Client: How does an antibody cover a patch of greasy and aromatic side chains while also satisfying the charged groups, mostly acidic, around it? That is the problem on this polymerase beta nucleotidyltransferase domain-containing protein from a Candidatus Lokiarchaeota archaeon.

The target sequence: MVDSKGLRSLNDIINQIKEDFSFISENPNILGVFLYGSTIYRAHHHRSDIDVCVVTKYKKLVKAYNYIMENLNRNIHEYDIRFFKGLPLKIQGEIMENGVLVVSKNKYELYEYLFPYRKKYEDWKFKITYCM

The starting antibody Fv: VH: EVQLVESGGDLVKPGGSLKLSCAASGFTVGDYNISWVRQTPDKRLEWVATIIYTIDVSYYPDSVKGRFTISRDNAKNTLYLQMSSLKSEDSAMYYCARNYWRQYHGLGYWGQGTLVTVSA VL: DIVMTQSPSSLTVTAGEKVTMSCTSSQSLSLRRSGNSRLTWYQQKPGQPPKVLIYWGTTRESGVPDRFTGSGSGTDFTLTISSVQAEDLAVYYCQNNKPFSITFGGGTKLELK

Structure prediction before any mutation:
Amino acid sequence: MVDSKGLRSLNDIINQIKEDFSFISENPNILGVFLYGSTIYRAHHHRSDIDVCVVTKYKKLVKAYNYIMENLNRNIHEYDIRFFKGLPLKIQGEIMENGVLVVSKNKYELYEYLFPYRKKYEDWKFKITYCM
Amino acid sequence: EVQLVESGGDLVKPGGSLKLSCAASGFTVGDYNISWVRQTPDKRLEWVATIIYTIDVSYYPDSVKGRFTISRDNAKNTLYLQMSSLKSEDSAMYYCARNYWRQYHGLGYWGQGTLVTVSA
Amino acid sequence: DIVMTQSPSSLTVTAGEKVTMSCTSSQSLSLRRSGNSRLTWYQQKPGQPPKVLIYWGTTRESGVPDRFTGSGSGTDFTLTISSVQAEDLAVYYCQNNKPFSITFGGGTKLELK
């Protein structure tokens, strides 16, 4: 819910995402939904985008896109929905390190899927640290 | 303030080519779905291309598929429509339009249009 | 492609009258998990680009007067203006906004006597 100044708590935003994306439990190819970006660290304006990342094992992102667009109908104007595989490595790393996992039917499968990306990110971080 | 400014409309012969530009300000072209829509002299609206930012894929109706290509240059914050094999029925005012929201919803922001006339 | 058919092609009415115009689609525009539809209504005044009036078939866009009402679902949709004002003179378009299959209706022109 929005307070009198148009601000919402992080918990309110998380609960909204849980409700709005609950349908993903019906599709085994959608592994999870993360909240990420600046929303994690401050109260969110109603007109500001809520950055969410969908993790999917579909090889073609158009299949995940169609599934999300067919099923997501609440508060869609508030979301900037991205797909994990299509994001730059640095952003993937930010999601894995600091993102809030909001919806996932099978966390084990999700983290197994993310593992190679985490390794790639850690290798990249090591290179930029030790090449100084 | 969101603004879209089309340019590049011209008089061309059938079979010719033309490239339209849409300069955007007030938003980043890579963060929204953006479309080209044309309005024919009889005031009919016809969608001709969309680029979907979240998956970086472009779509076209059968009437222009293979002849028109939508593209973008994020560094210039500009959208393009490359048109080839132009026909008289392609004559129209061409609008660049952005979805009001990032997902779904209709085309909330439109430019002024650029006129394309295809005649012998 | 999804065909959108609007009727009538034009209406001539007196200020203050109630008007109704229809839009049908060749395929259902229903969203799977709601009563909403992938249907947008536009108003286009002379010399201006189209403006969104109604989205999801029935939801009024912010700033649009209460006299505009979208109704219907599935394949059959209606735009109603409860009491026409002079400023409502325009062409009204419906649009299916399903991904990859965007199409517009032919428009309904609203004129005052």

Consultant: Every structure and outcome here is a computed prediction, untested by experiment. Numbering runs sequentially along each chain, with no antibody scheme.

At the start, heavy-chain Ile52 and Ile55 and light-chain Phe100 gather around target Tyr65. Heavy-chain Arg102 pairs with target Asp49 and Asp80, while light-chain arginines meet target Glu26 and Glu70. Each design is built on the best so far, the reference, and compared with it.

Client: What's the verdict on methionine in place of light-chain Arg33?

Consultant: Unfavourable, with weaker predicted binding. This CDR-L1 arginine lies against target Phe23 and Asn71, hydrogen-bonds to the latter and forms a salt bridge with target Glu26. Methionine only grazes target Asn73. Length without charge or hydrogen-bond donors seems insufficient, so arginine stays.

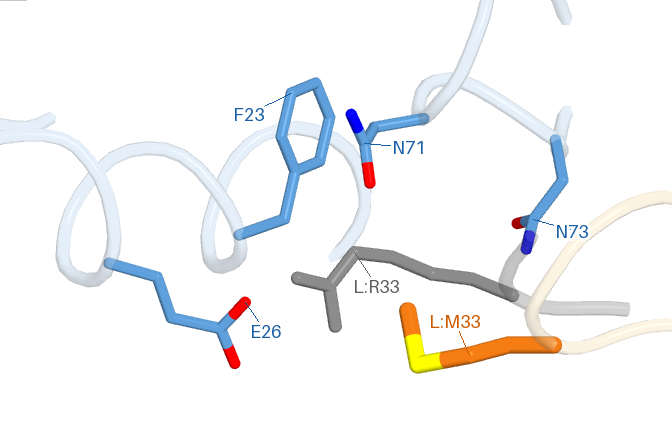
Methionine (orange) in place of light-chain Arg33 (gray), with target Phe23, Glu26, Asn71 and Asn73 in blue. Each close-up shows one of several predicted models, with close polar atoms joined by dashes; the text follows the consensus of the predictions, so the two can differ.

Client: Do glutamine in place of heavy-chain Tyr59 and lysine in place of light-chain Arg32 together tighten or loosen the complex?

Consultant: Neither; the modelled complex is about as tight, and the reference stands. Glutamine loses tyrosine's faint contact with target Val62. Lysine keeps the backbone hydrogen bond to target Glu70 but drops arginine's links to target Glu26 and Asn71, and heavy-chain Gln103 leaves target Met69. Those contacts appear dispensable here.

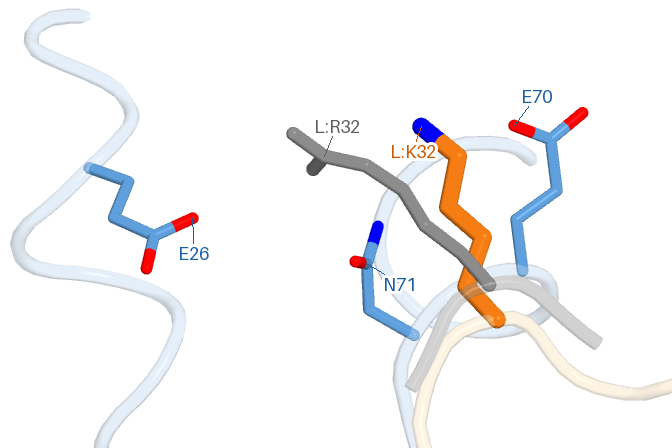
Lysine in place of light-chain Arg32, with target Glu26, Glu70 and Asn71.

Client: Would phenylalanine in place of heavy-chain Ile55, with histidine in place of heavy-chain Tyr104, be worth keeping?

Consultant: No, predicted binding declines sharply. Phenylalanine meets the same target residues as isoleucine: Leu61, Val62, Tyr65 and Phe83. Histidine gives up tyrosine's packing against target Met69 and Ile76 and just brushes Tyr65, while heavy-chain Gln103 gains a hydrogen bond to the target's Tyr79 backbone. A rigid phenyl ring may fit poorly, or histidine may disturb CDR-H3, but their effects can't be separated.

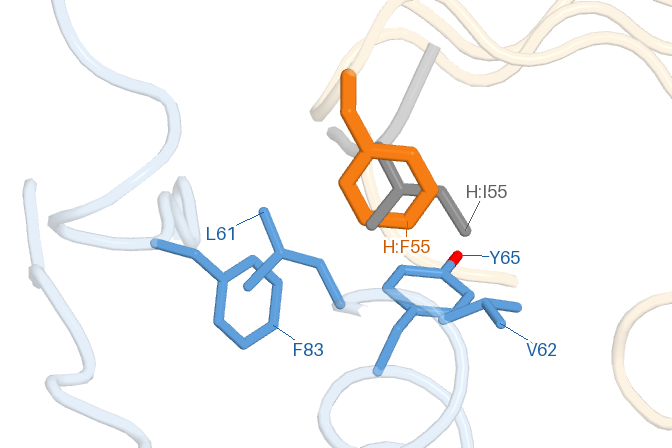
Phenylalanine in place of heavy-chain Ile55, with target Leu61, Val62, Tyr65 and Phe83.

Client: What's the verdict on phenylalanine in place of heavy-chain Tyr104?

Consultant: Neutral. Predicted binding is essentially unchanged, so the change isn't kept. Without its hydroxyl, the ring still rests on target Ile76 but loses target Met69. Neither the hydroxyl nor that contact seems to contribute much.

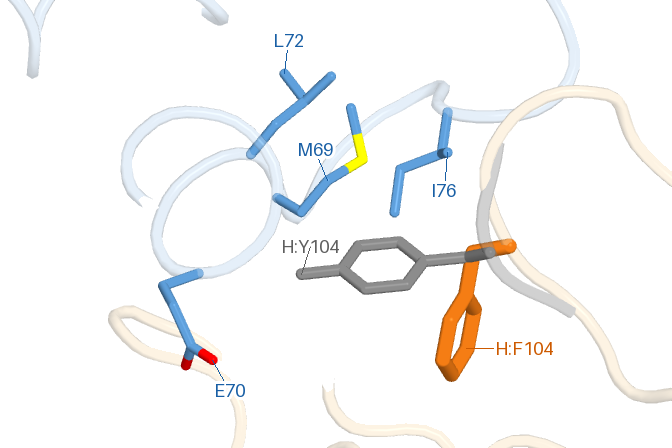
Phenylalanine in place of heavy-chain Tyr104, near target Met69 and Ile76.

Client: In the model, does glycine in place of heavy-chain Tyr104 tighten or loosen the complex?

Consultant: It tightens the modelled complex, and this design becomes the reference. The ring's packing against target Met69 and Ile76 dwindles to a slight touch on Ile76, and light-chain Pro99 leaves target Tyr65. Lost contacts don't explain a gain. Perhaps glycine relieves crowding or lets CDR-H3 adopt an easier backbone shape.

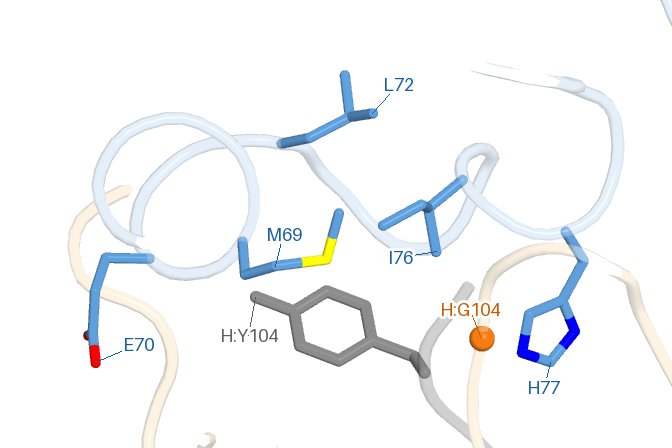
Glycine in place of heavy-chain Tyr104, near target Met69, Ile76 and His77.

Client: If leucine in place of heavy-chain Ile52 were adopted, would it be worth keeping?

Consultant: No, computed binding declines. Either side chain sits against target Tyr65, and light-chain Arg32 even gains a hydrogen bond to target Asn71, so the contacts offer no explanation. Isoleucine branches closer to the backbone, which may suit this part of CDR-H2.

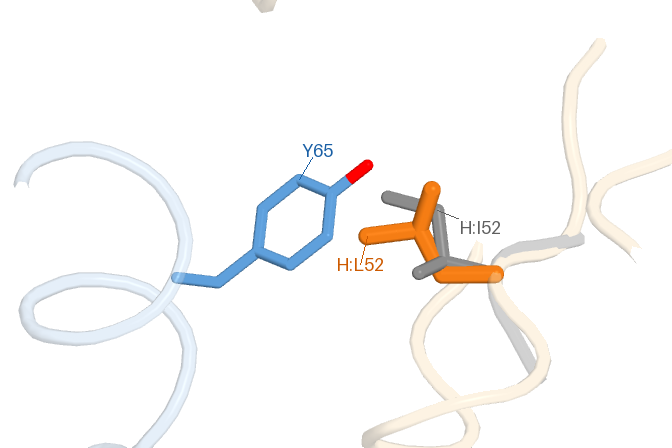
Leucine in place of heavy-chain Ile52, beside target Tyr65.

Client: What's the verdict on aspartate in place of light-chain Leu31?

Consultant: Unfavourable, with weaker binding expected, so leucine stays. Leucine rests against target Asn73, whereas aspartate only skims target Glu70, Asn71 and Leu72. Light-chain Pro99 gains contact with target Glu70, but light-chain Arg38 loses its salt bridge to it. A new negative charge near that glutamate is plausibly unwelcome.

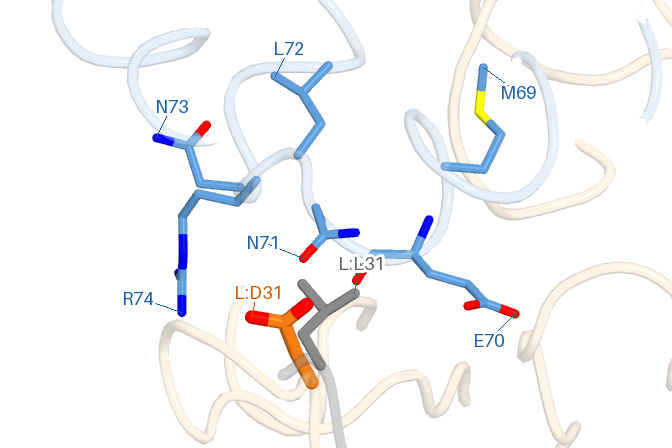
Aspartate in place of light-chain Leu31, with target Glu70, Asn71, Leu72 and Asn73.

Client: Does methionine in place of light-chain Leu31 tighten or loosen the complex?

Consultant: Neither, in the model, and the reference holds. Methionine lightly touches target Leu72 and Asn73, replacing leucine's firmer contact with Asn73. Light-chain Arg32 gains links to target Glu26 and Asn71, perhaps offsetting heavy-chain Gln103's lost hold on target Ile81. The light-chain Arg38 salt bridge goes here too, so its loss alone probably doesn't explain aspartate's penalty.

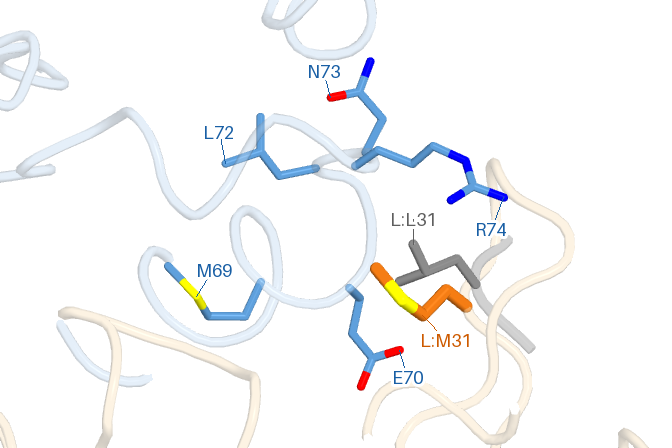
Methionine in place of light-chain Leu31, with target Glu70, Leu72 and Asn73.

Client: Would glutamate in place of heavy-chain Tyr53, plus asparagine in place of light-chain Arg32, be worth keeping?

Consultant: Not especially; predicted binding barely changes, and neither is retained. Tyrosine hydrogen-bonds to target Asp80 and lies against target Arg82. Glutamate instead forms a salt bridge with that arginine, while heavy-chain Asp31 loses its own and heavy-chain Thr54 shifts from target Phe83 to Arg82. Asparagine gains packing and a backbone hydrogen bond at target Glu70, where the reference's arginine makes only glancing contact. It looks like an even trade.

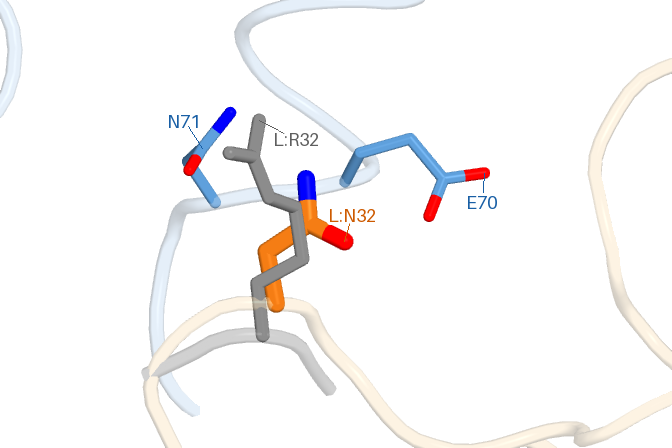
Asparagine in place of light-chain Arg32, with target Glu70 and Asn71.

Client: What's the verdict on asparagine in place of heavy-chain Gly104?

Consultant: Unfavourable, with weaker modelled binding. Glycine brushes target Ile76, while asparagine finds no lasting partner. Light-chain Arg32 and Pro99 regain contacts, but heavy-chain Gln103 loses its hydrogen bond to the target's Ile81 backbone, and light-chain Arg38 its salt bridge to target Glu70. Glycine stays, consistent with a loop that benefits from space or flexibility here.

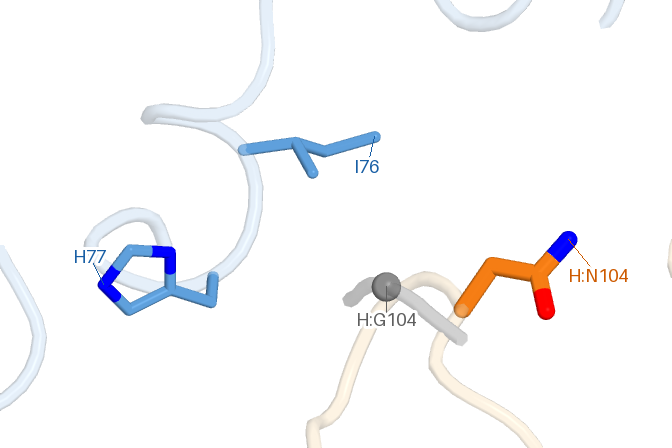
Asparagine in place of heavy-chain Gly104, near target Ile76 and His77.

Client: Does alanine in place of heavy-chain Thr54 tighten or loosen the complex?

Consultant: It tightens the predicted complex, giving a new reference. Alanine keeps threonine's contact with target Phe83 and adds target Tyr65. Shedding a hydroxyl and some bulk probably lets CDR-H2 settle against these aromatic rings.

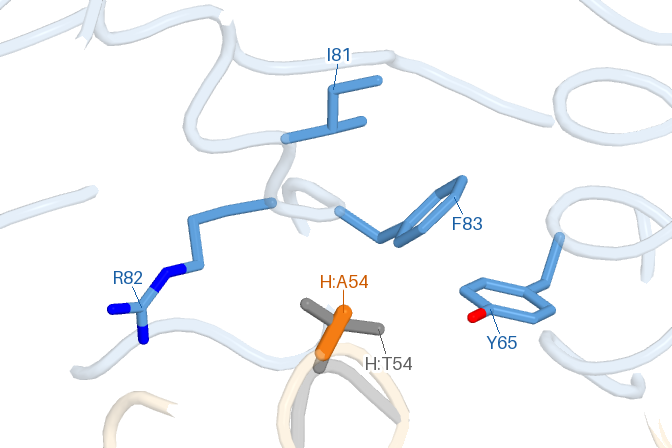
Alanine in place of heavy-chain Thr54, with target Tyr65, Ile81, Arg82 and Phe83.

Client: Would serine in place of heavy-chain Asp31, together with phenylalanine in place of heavy-chain Tyr59, be worth keeping?

Consultant: Yes, predicted binding improves, and both enter the reference. In CDR-H1, serine exchanges aspartate's salt bridge with target Arg82 for a marginal contact. Phenylalanine settles against target Val62, where the reference's tyrosine has no stable contact, and heavy-chain Val57 joins it. Broader nonpolar coverage could help, but neither change can be credited alone.

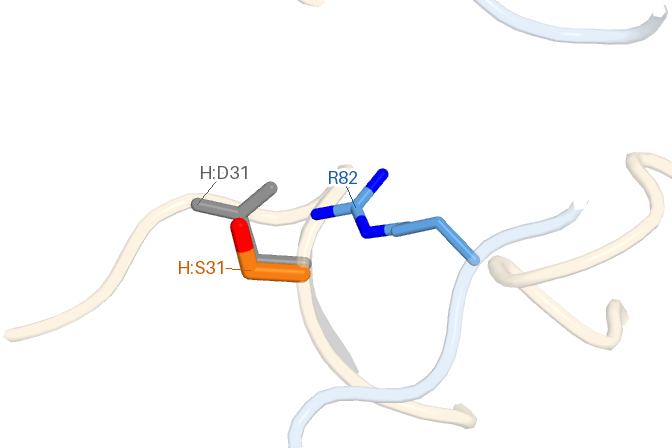
Serine in place of heavy-chain Asp31, beside target Arg82.

Client: What's the verdict on tryptophan in place of heavy-chain Ala54?

Consultant: Strongly unfavourable, with much weaker predicted binding. Tryptophan keeps target Tyr65 and Phe83 and also reaches Met69 and Ile81. However, heavy-chain Ile55 loses target Tyr65, and heavy-chain Val57 loses target Val62. The large ring probably wedges its neighbours away, so alanine stays.

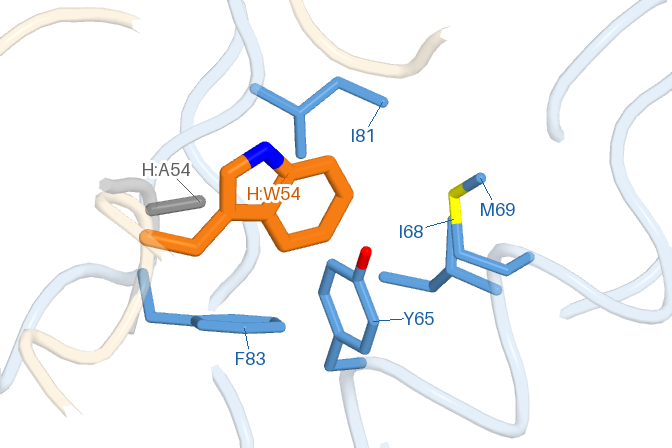
Tryptophan in place of heavy-chain Ala54, with target Tyr65, Met69, Ile81 and Phe83.

Client: Do leucine in place of heavy-chain Phe59 and alanine in place of light-chain Ser34 tighten or loosen the complex?

Consultant: Neither; modelled binding is about the same, and the reference stands. Leucine loses the ring's contact with target Val62, while light-chain position 34 has no consistent partner either way. Heavy-chain Gln103 gains a hydrogen bond to the target's Ile76 backbone. Either that compensates, or the ring's contact matters little.

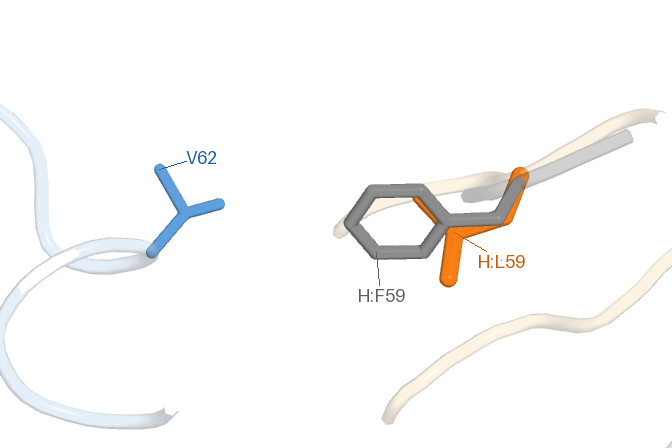
Leucine in place of heavy-chain Phe59, near target Val62.

Client: Would glycine in place of light-chain Asn36 be worth keeping?

Consultant: Not especially; computed binding hardly moves, so asparagine remains. It has no persistent target contact, and glycine merely grazes target Arg74. Heavy-chain Gln103 again bonds to the target's Ile76 backbone, without evident benefit. This CDR-L1 position looks peripheral.

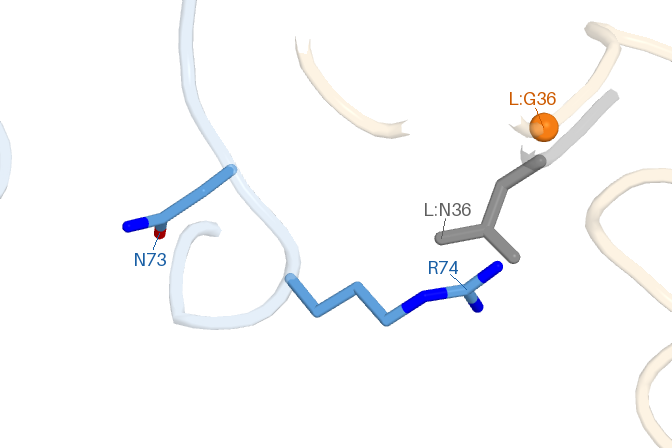
Glycine in place of light-chain Asn36, near target Asn73 and Arg74.

Client: What's the verdict on tyrosine in place of heavy-chain Trp101?

Consultant: Neutral. Predicted binding is much the same, and tryptophan stays. The smaller ring keeps target His77 but loses target Ile76. Light-chain Tyr55 and Trp56 close against that histidine, the latter adding a hydrogen bond, which may make up the difference.

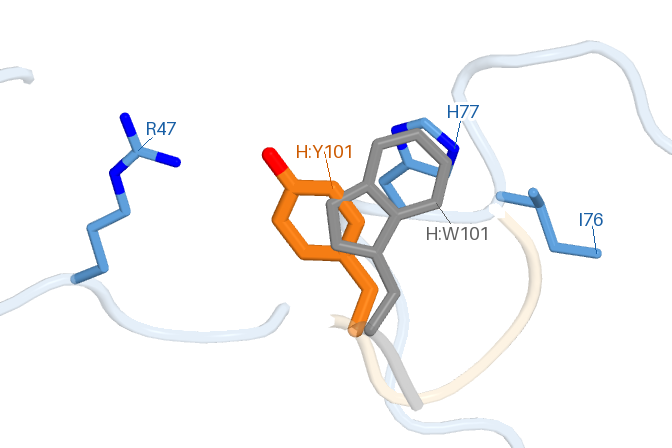
Tyrosine in place of heavy-chain Trp101, with target Arg47, Ile76 and His77.

Client: Which design is best overall?

Consultant: The one carrying heavy-chain Ser31, Ala54, Phe59 and Gly104, with the light chain unchanged. Its predicted binding is far better than the starting design's, and its interface is modelled with confidence.

Its sequence: VH: EVQLVESGGDLVKPGGSLKLSCAASGFTVGSYNISWVRQTPDKRLEWVATIIYAIDVSFYPDSVKGRFTISRDNAKNTLYLQMSSLKSEDSAMYYCARNYWRQGHGLGYWGQGTLVTVSA VL: DIVMTQSPSSLTVTAGEKVTMSCTSSQSLSLRRSGNSRLTWYQQKPGQPPKVLIYWGTTRESGVPDRFTGSGSGTDFTLTISSVQAEDLAVYYCQNNKPFSITFGGGTKLELK

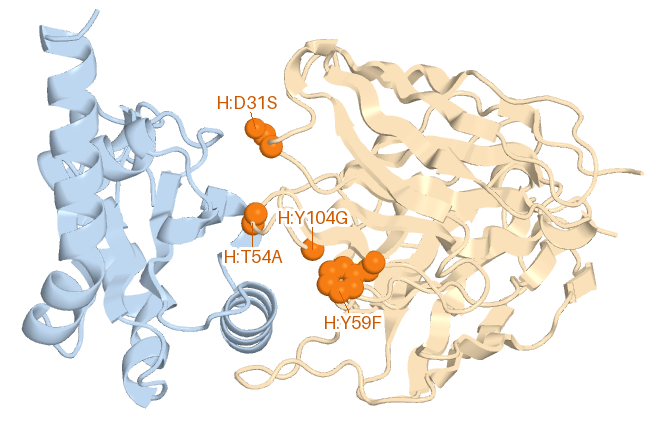
The whole final complex, with the target pale blue, the binder pale orange and side chains that differ from the start as orange spheres.

Client: So what does this target want from a binder?

Consultant: The predictions favour closely fitted nonpolar side chains over target Leu61, Val62, Tyr65 and Phe83. That means heavy-chain Ile52 and Ile55 with a small Ala54, supported by heavy-chain Val57 and Phe59 and light-chain Phe100. Near target Ile76 and His77, they favour glycine at heavy-chain 104 and accept either tryptophan or tyrosine at heavy-chain 101.

On the acidic edge, they favour light-chain Arg33 against target Glu26, while light-chain Arg32 appears more replaceable. Light-chain Arg38 pairs with target Glu70, heavy-chain Arg102 with target Asp49 and Asp80, and heavy-chain Gln103 bonds to the target's backbone, although no change tests these directly.

The predictions argue against bulk at heavy-chain 54, leucine at heavy-chain 52, aspartate at light-chain 31, and the combination of heavy-chain Phe55 and His104. On this surface, a smaller side chain that appears to let a loop settle can serve better than a larger one that touches more.